Designing a nanobody against a Paenibacillus immunity-domain protein

The surface this nanobody covers is made mostly of strands and loops, with a corner of helix. It offers exposed backbone, nonpolar side chains including isoleucine, proline and tryptophan, and a scattering of charges. It belongs to the Immunity MXAN-0049 protein domain-containing protein from Paenibacillus. Every structure and outcome here is a computed prediction, and none comes from an assay.

Target sequence: MCYILLPAEIYPDRYWFKYSFHDSPDHLNFKKGTVQKDWAKSPKFHLQGEVDLGRLLHFDWFMTDGPDLIGPRLASLIRKYAPRDVQLIDAEVTVNGEPLKGFQVPNITSVINCLDMEESVYVPLLPGVHGSPPHFISVAFRPDALQGHGLVRSNEDISLIVASAEFVEACHAESITGIRFQENL

Starting nanobody: EVQLVESGGGLVQPGGSLTLSCAASGFTFSEALMAWYRQAPGKKRELVAGILSSGLAVYMDSVKGRFTISRDNAKNSVYLQMNSLRAEDTAVYYCATRYYVYRGGGSGTLFVLWGQGTLVTVSS

Backbone model:
Amino acid sequence: MCYILLPAEIYPDRYWFKYSFHDSPDHLNFKKGTVQKDWAKSPKFHLQGEVDLGRLLHFDWFMTDGPDLIGPRLASLIRKYAPRDVQLIDAEVTVNGEPLKGFQVPNITSVINCLDMEESVYVPLLPGVHGSPPHFISVAFRPDALQGHGLVRSNEDISLIVASAEFVEACHAESITGIRFQENL
Amino acid sequence: EVQLVESGGGLVQPGGSLTLSCAASGFTFSEALMAWYRQAPGKKRELVAGILSSGLAVYMDSVKGRFTISRDNAKNSVYLQMNSLRAEDTAVYYCATRYYVYRGGGSGTLFVLWGQGTLVTVSS
Repeated sequence: MCYILLPAEIYPDRYWFKYSFHDSPDHLNFKKGTVQKDWAKSPKFHLQGEVDLGRLLHFDWFMTDGPDLIGPRLASLIRKYAPRDVQLIDAEVTVNGEPLKGFQVPNITSVINCLDMEESVYVPLLPGVHGSPPHFISVAFRPDALQGHGLVRSNEDISLIVASAEFVEACHAESITGIRFQENL
Repeated sequence: EVQLVESGGGLVQPGGSLTLSCAASGFTFSEALMAWYRQAPGKKRELVAGILSSGLAVYMDSVKGRFTISRDNAKNSVYLQMNSLRAEDTAVYYCATRYYVYRGGGSGTLFVLWGQGTLVTVSS
């Protein structure tokens, strides 16, 4: 059994970080499954506003206008359950001008064919274009879809992040916040 | 806020007809993919029909020719007209959508929402 990783159904607006696009790597470098070997700049994030820092430090997966950002609890789970699937990249994070440590960008670098294309429902993303990638209406998974991986991007739809039951159970046991898991799309 | 509310379920005899409705609010309906799913007792939830923002409809083979999905963007509503109903169509029917939220110069965040479901029972 595997699950689709999605944002929490009710996500707190006050925890949407801003990415410093001018002074950070191209955010798309972290969304295509490409291992990052060299970069001149660290990914940089900031948050301004009325924020309870104690509550923020207990939040785990942060939405941003750039790449996703995670706190240290979830980073530890990734190192334990999906160590070969995710490149964890240290982020420079400030909240109301104060630097925080322990935050990372999760670059998911395992890209595998995990969808059953006969049972999934899709149309061409670019109608009339030969070789157009699919636009999925619903997805079905292959048997043993993750092949022992804990967290992957679908090669059939690179925006789709898929988690193993073991990873999901670990997240639920720690009450990980900011994301949820769903059996289908 | 963001809501999908299904209606129109009920008890119907085999060969009968029923129209399901789903009213949406809190997102840009005209740009969203809308779908109906169903879940029979002891089975997994399965797609029944989908309709793209363009109006292009897709149907599962088991319902093709009997069911029609449509959308009314002025009313933020999607419909499922079900004709020639059979016992195997008995299920809870769910309205579902996918939409993106944009927060500035980056890529959008995909959100998925489900309604609470409406029961359709086909029995003699």

Residues are numbered sequentially along each chain, without an antibody numbering scheme. At the start, the binder's CDR1, CDR2 and framework gather around target V121 and I137, while CDR3 reaches across to target P7, W16 and D65. Each round alters the running best and is judged against it.

Problem 1. The substitution is T109H, in CDR3, where threonine rests against target P7. How does binding respond?

Solution. Histidine is predicted to improve binding, and T109H joins the running best. The ring contacts target W16, M63 and T64 and hydrogen bonds to target D68, while binder S107 gains a backbone bond with target D65. A larger polar side chain probably suits this mix of nonpolar and acidic groups.

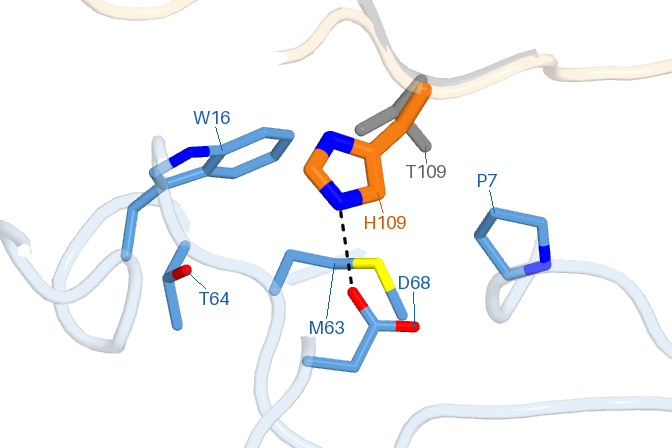
T109H, with the old side chain gray, the new one orange, and target P7, W16, M63, T64 and D68 blue. Dashes in these pictures mark polar contacts in a single prediction; only those that persist from model to model count as bonds in the text.

Problem 2. In CDR3, R98 hydrogen bonds to the backbone of target F136 and I137 and lies against target I137 and L185. What does R98Q do?

Solution. It is predicted to impair binding greatly and is dropped. The variant cannot be placed reliably. Glutamine can also donate hydrogen bonds, but in this sequence the shorter, neutral side chain may not be enough.

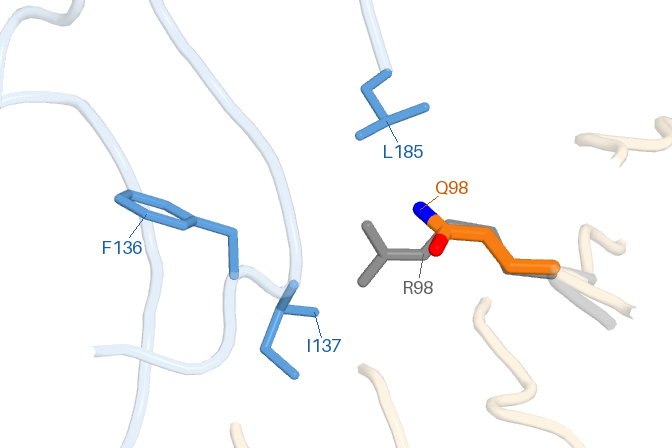
R98Q laid onto the earlier design's pose, with target F136, I137 and L185.

Problem 3. This round combines L33P, L52V and S107V. In CDR1, L33 touches target H135 and I137; in CDR2, L52 touches target H135; in CDR3, S107 hydrogen bonds to target K31 and, backbone to backbone, D65. What follows?

Solution. The trio is predicted to impair binding and is not kept. Binder P33 retains only target H135, V52 meets target V123, H135 and I137, and V107 leans on target H27 and K31. Lost hydrogen bonds at binder positions 107 and 109 may outweigh gains such as a salt bridge from binder R98 to target D157, but no single substitution can be blamed.

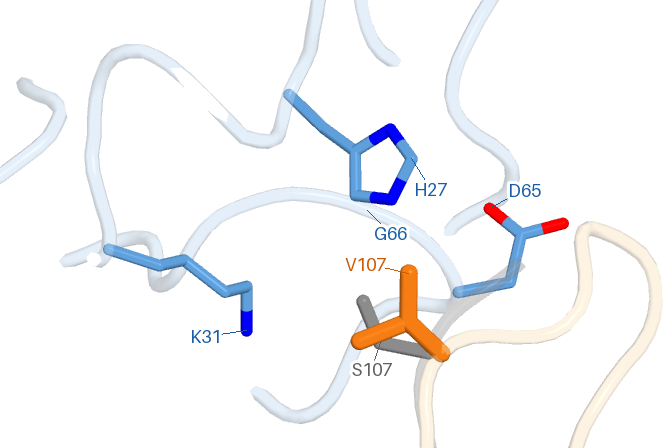
S107V with target H27, K31, D65 and G66.

Problem 4. Binder H109 contacts target W16, M63 and T64 and hydrogen bonds to D68. How does H109N fare?

Solution. Asparagine is predicted to impair binding severely, so histidine stays. No dependable complex emerges. The small amide remains polar but probably covers the target's tryptophan and methionine less well.

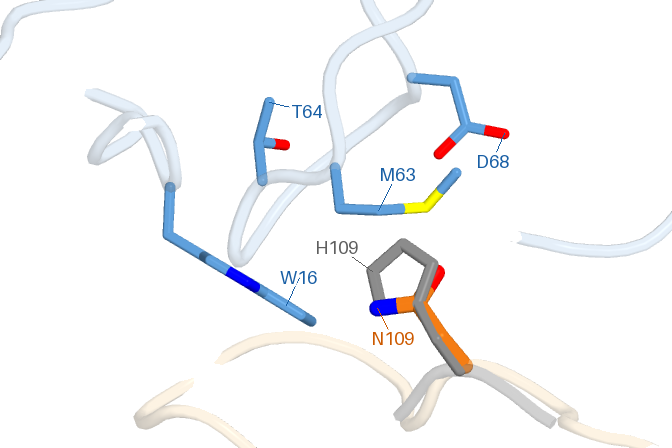
H109N with target W16, M63, T64 and D68.

Problem 5. R98Y, R103M and S107D all fall in CDR3. Binder R98 holds the backbone of target F136 and I137, R103 forms a salt bridge with target D13 and touches W16, and S107 bonds to target K31 and D65. What is their joint effect?

Solution. Together they are predicted to impair binding greatly and are discarded. The binder's placement is uncertain. Methionine cannot form the salt bridge, which is one possible cause among the three changes.

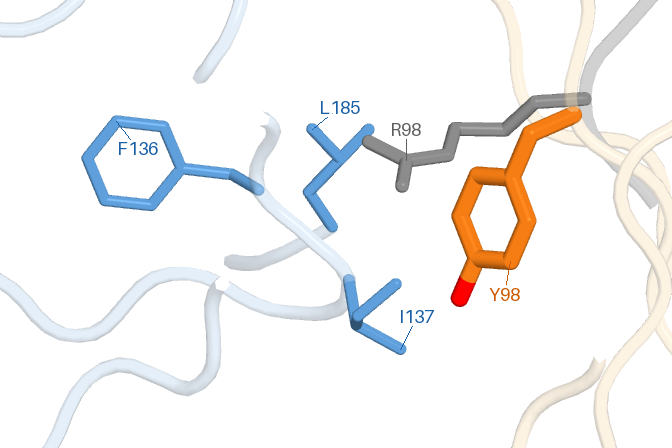
R98Y overlaid on the earlier design's pose, with target F136, I137 and L185.

Problem 6. Consider L33S, R103Y and F111I. Binder L33 touches target H135 and I137, R103 meets target D13 and W16, and F111, in CDR3, lies against target P7 and W16. Better or worse?

Solution. This set is predicted to impair binding sharply, leaving the running best unchanged. With no trustworthy arrangement to inspect, one can only suspect the combined loss of a charge and nonpolar surface.

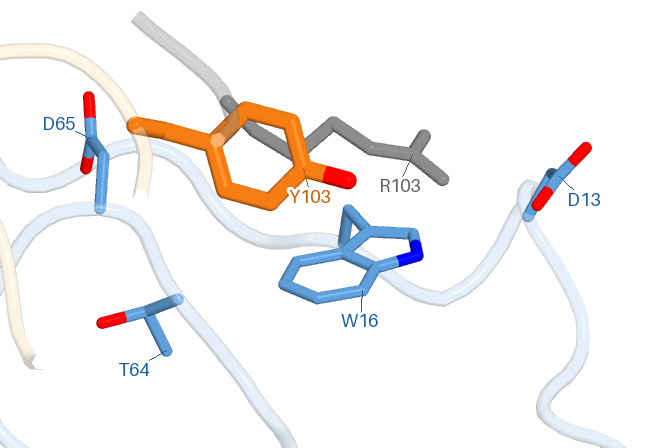
R103Y with target D13, W16, T64 and D65.

Problem 7. Binder L52 sits against target H135. What comes of L52N?

Solution. The substitution is predicted to impair binding, and leucine remains. Asparagine touches target V123 instead, and binder V58 settles against target V121. This largely nonpolar patch may favor leucine's hydrocarbon bulk over an amide.

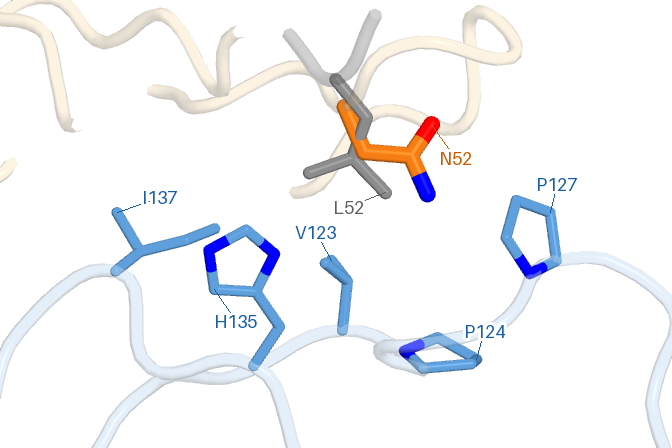
L52N with target V123, P124, P127, H135 and I137.

Problem 8. Here L33S and L52N accompany V58I. Both binder leucines touch target H135, L33 also meets target I137, and V58, in CDR2, grazes target V121 and V123. How does the combination do?

Solution. It is predicted to impair binding greatly and is set aside, with no clear binding geometry. Since L52N alone costs less, L33S, V58I or both probably add to the damage.

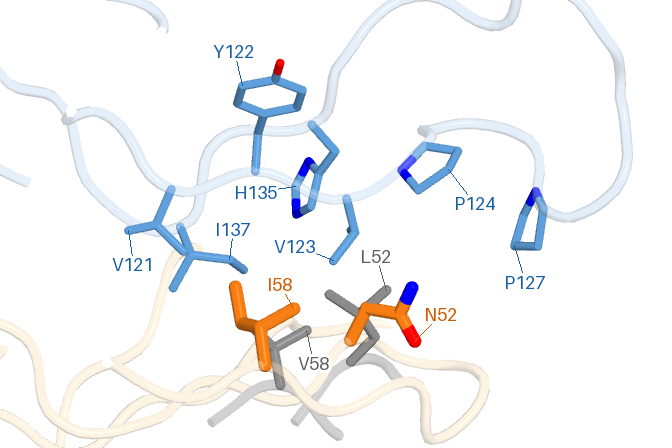
V58I and L52N with target residues including V121, V123, H135 and I137.

Problem 9. Binder L33 contacts target H135 and I137. What happens with L33Y?

Solution. Tyrosine is predicted to impair binding and is not adopted. It keeps target I137, but both it and binder L52 lose target H135. The bigger ring may disturb how the two loops sit together.

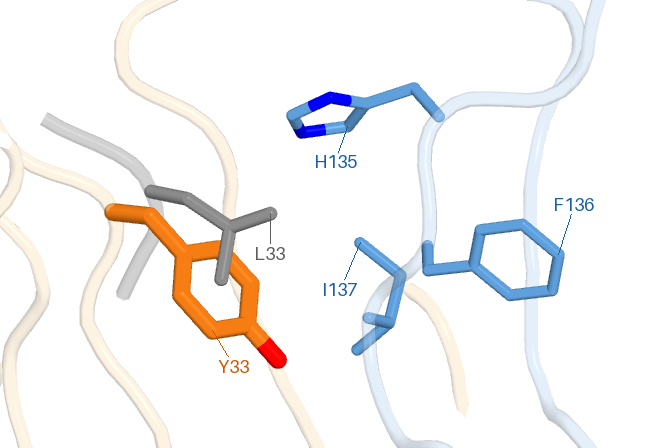
L33Y with target H135, F136 and I137.

Problem 10. In CDR3, L110 only brushes target L6 and P7. What is the effect of L110W?

Solution. L110W is predicted to improve binding and joins T109H in the running best. Tryptophan merely skims target P7, and binder H109 loses its bond to target D68, so the contacts do not explain the gain.

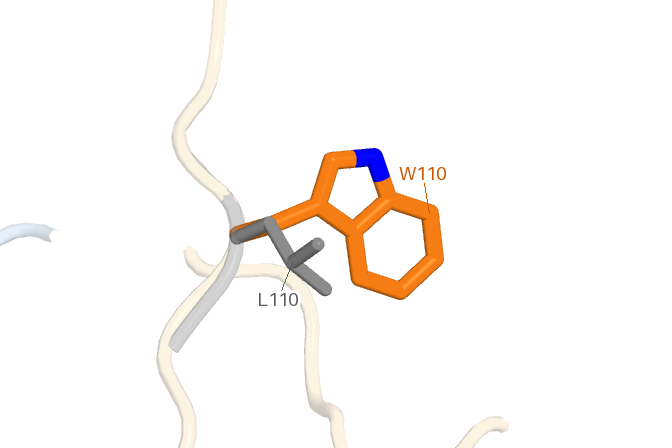
L110W, with no target residue close enough to be drawn.

Problem 11. Binder F111 now lies against target P7, Y11 and W16. How does F111V compare?

Solution. Valine is predicted to impair binding heavily, and phenylalanine stays. The complex is too uncertain to read, but a short branched side chain probably cannot span the proline and two aromatic residues as a phenyl ring does.

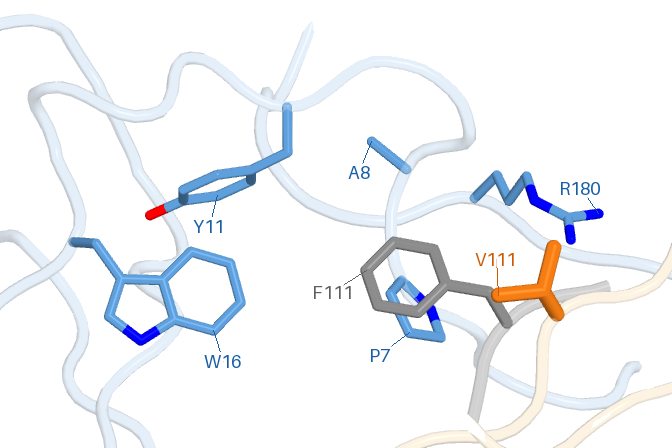
F111V with target P7, A8, Y11, W16 and R180.

Problem 12. Binder R98 still bonds to the backbone of target F136 and I137 and touches L185. What does R98Q do alongside binder W110?

Solution. Again it is predicted to impair binding greatly and is dropped. No reliable placement appears, so the tryptophan evidently does not compensate.

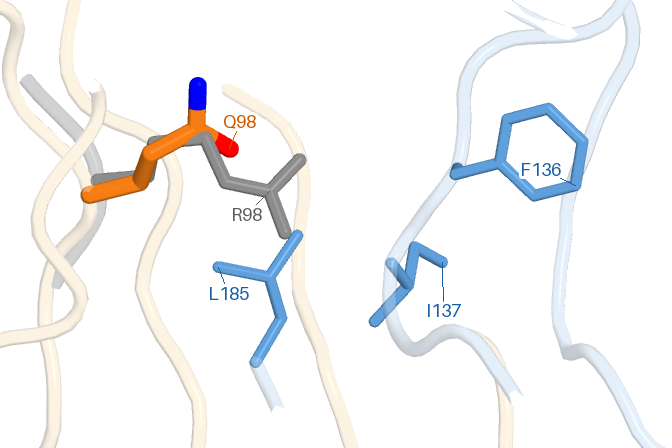
R98Q superimposed on the earlier design's pose, with target F136, I137 and L185.

Problem 13. Binder H109 now touches target W16 and M63 and hydrogen bonds to the backbone of T64. What does H109R bring?

Solution. It is predicted to impair binding severely, and the running best stands. Arginine keeps target M63 and forms a salt bridge with target D68, but loses W16. Hydrogen bonds from binder G106 to target D65 and binder S107 to target H27 also disappear. In this sequence, accommodating arginine may displace the neighboring stretch of loop.

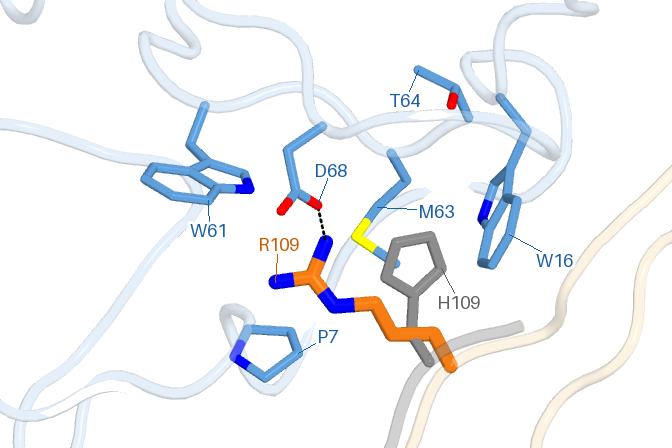
H109R with target P7, W16, W61, M63, T64 and D68.

Problem 14. Take R98Q, G106Y and H109R together. All three original CDR3 residues bond to target backbone: R98 at F136 and I137, G106 at D65, and H109 at T64. What results?

Solution. The set is predicted to impair binding greatly and is not carried forward. Its geometry is unresolved. Tyrosine may restrict a loop shape that glycine permits, though this round does not isolate that effect.

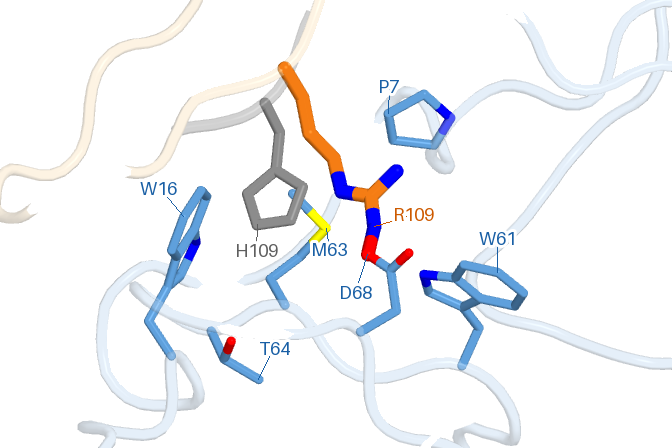
H109R beside target P7, W16, W61, M63, T64 and D68.

Problem 15. F111T replaces the binder ring that meets target P7, Y11 and W16. Which way does binding move?

Solution. Threonine is predicted to impair binding sharply and is rejected. Like valine, it yields no credible complex, suggesting that losing the ring matters more than the replacement's polarity.

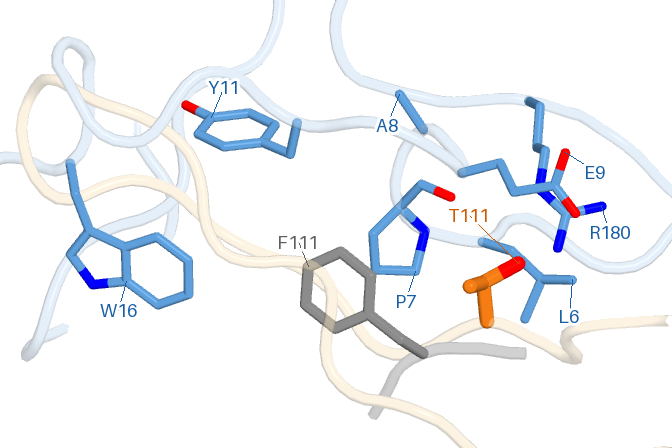
F111T laid onto the earlier design's pose, with target residues including P7, Y11 and W16.

Problem 16. In CDR3, G105 makes only glancing contact with target F21 and D65. How does G105L fare?

Solution. Glycine stays, because leucine is predicted to impair binding greatly. The variant has no well-defined placement. The loop may need glycine's flexibility or lack room for a side chain.

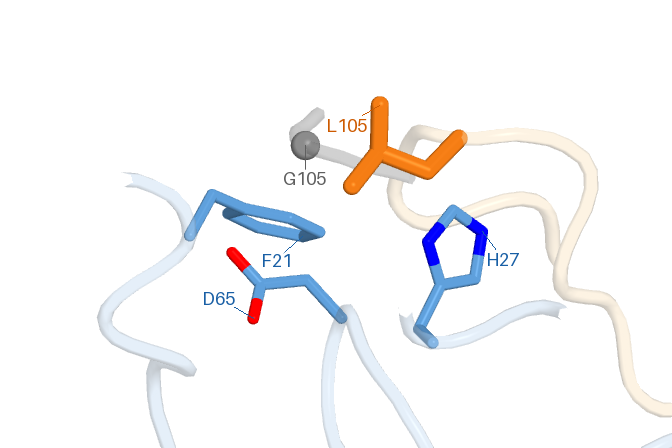
G105L overlaid on the earlier design's pose, with target F21, H27 and D65.

Problem 17. Binder L52 now rests on target H135 and I137. What follows from L52K?

Solution. Lysine is predicted to impair binding severely and is discarded. Its contacts cannot be read with confidence, but placing a charge against this mostly nonpolar patch is probably costly.

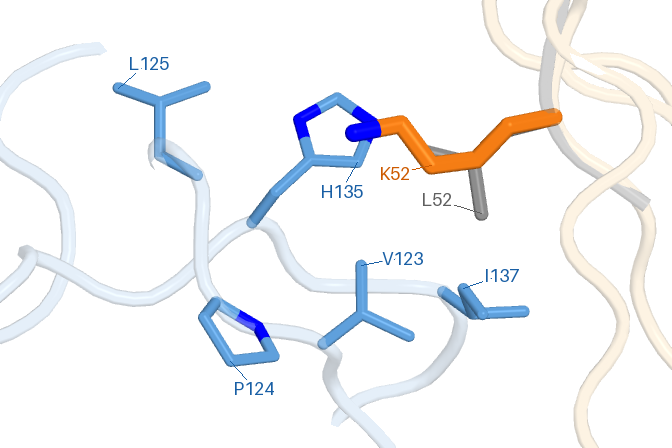
L52K with target V123, P124, L125, H135 and I137.

Problem 18. This round combines R98Q, H109R and the reversion W110L. Binder R98 meets target F136, I137 and L185, H109 meets target W16, M63 and T64, and W110 skims target P7. What is the outcome?

Solution. The combination is predicted to improve binding and becomes the running best. Binder Q98 preserves arginine's backbone bonds and its contact with target L185. Binder R109 lies along target P7, W16 and M63 and forms a salt bridge with D68, while framework W114 gains contact with target N184 and a bond to the backbone of L185. Binder L52, L56 and S107 lose contacts with target H135, V123 and K31, respectively.

R98Q and H109R each fare badly alone, and W110L undoes an earlier gain, so the substitutions appear to depend on one another. Perhaps exchanging one arginine for another preserves the loop's charge and lets it settle, but no single change earns the credit.

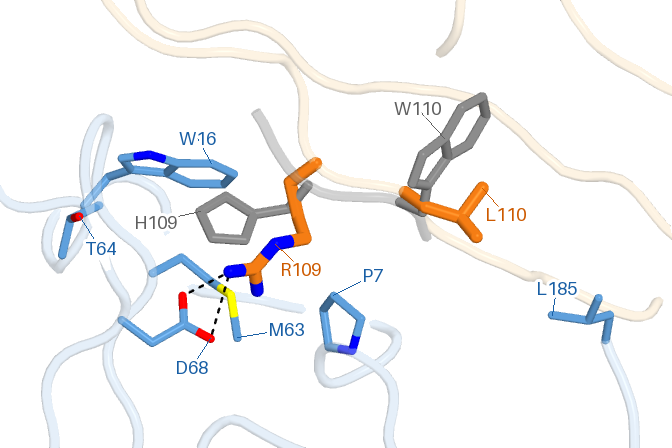
H109R and W110L with target P7, W16, M63, T64, D68 and L185.

The overall best is the design from round 18. It differs from the start only by R98Q and T109R, and is predicted to improve binding greatly over it, with a confidently modelled interface.

Final nanobody: EVQLVESGGGLVQPGGSLTLSCAASGFTFSEALMAWYRQAPGKKRELVAGILSSGLAVYMDSVKGRFTISRDNAKNSVYLQMNSLRAEDTAVYYCATQYYVYRGGGSGRLFVLWGQGTLVTVSS

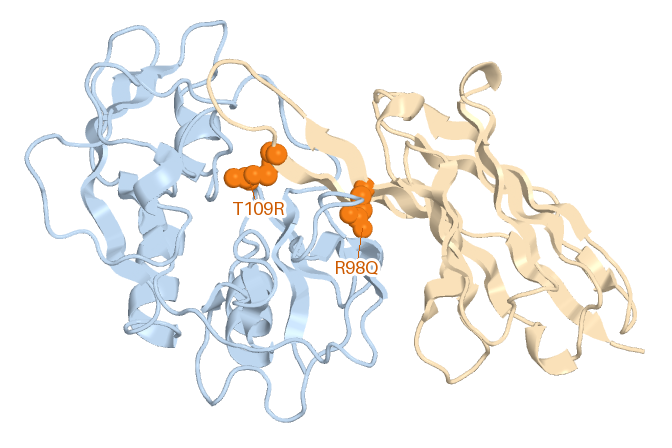
The whole final complex, with the target pale blue, the binder pale orange and the side chains that differ from the start as orange spheres.

The predictions favor a binder that covers the patch around target V121, V123 and I137 with aliphatic side chains, here L33, L47, L52, V58 and M60. Tyrosine at binder position 33 and asparagine or lysine at 52 are disfavored. Nearby, the backbone of target F136, I137 and L185 takes hydrogen bonds from binder Y37, Q98 and W114, although Y37 and W114 are never varied.

In CDR3, the predictions favor an aromatic ring at 111 against target P7 and W16, and a long, positive side chain at 109 that crosses target W16 and M63 to reach D68. That arginine is favored only in the company of binder Q98 and L110; with binder R98, histidine does best. Binder R103 keeps its salt bridge to target D13, though no round tests it alone. The changes to avoid include shrinking binder F111, putting asparagine at 109, adding bulk at G105 and perhaps G106, and making either R98Q or H109R without the other.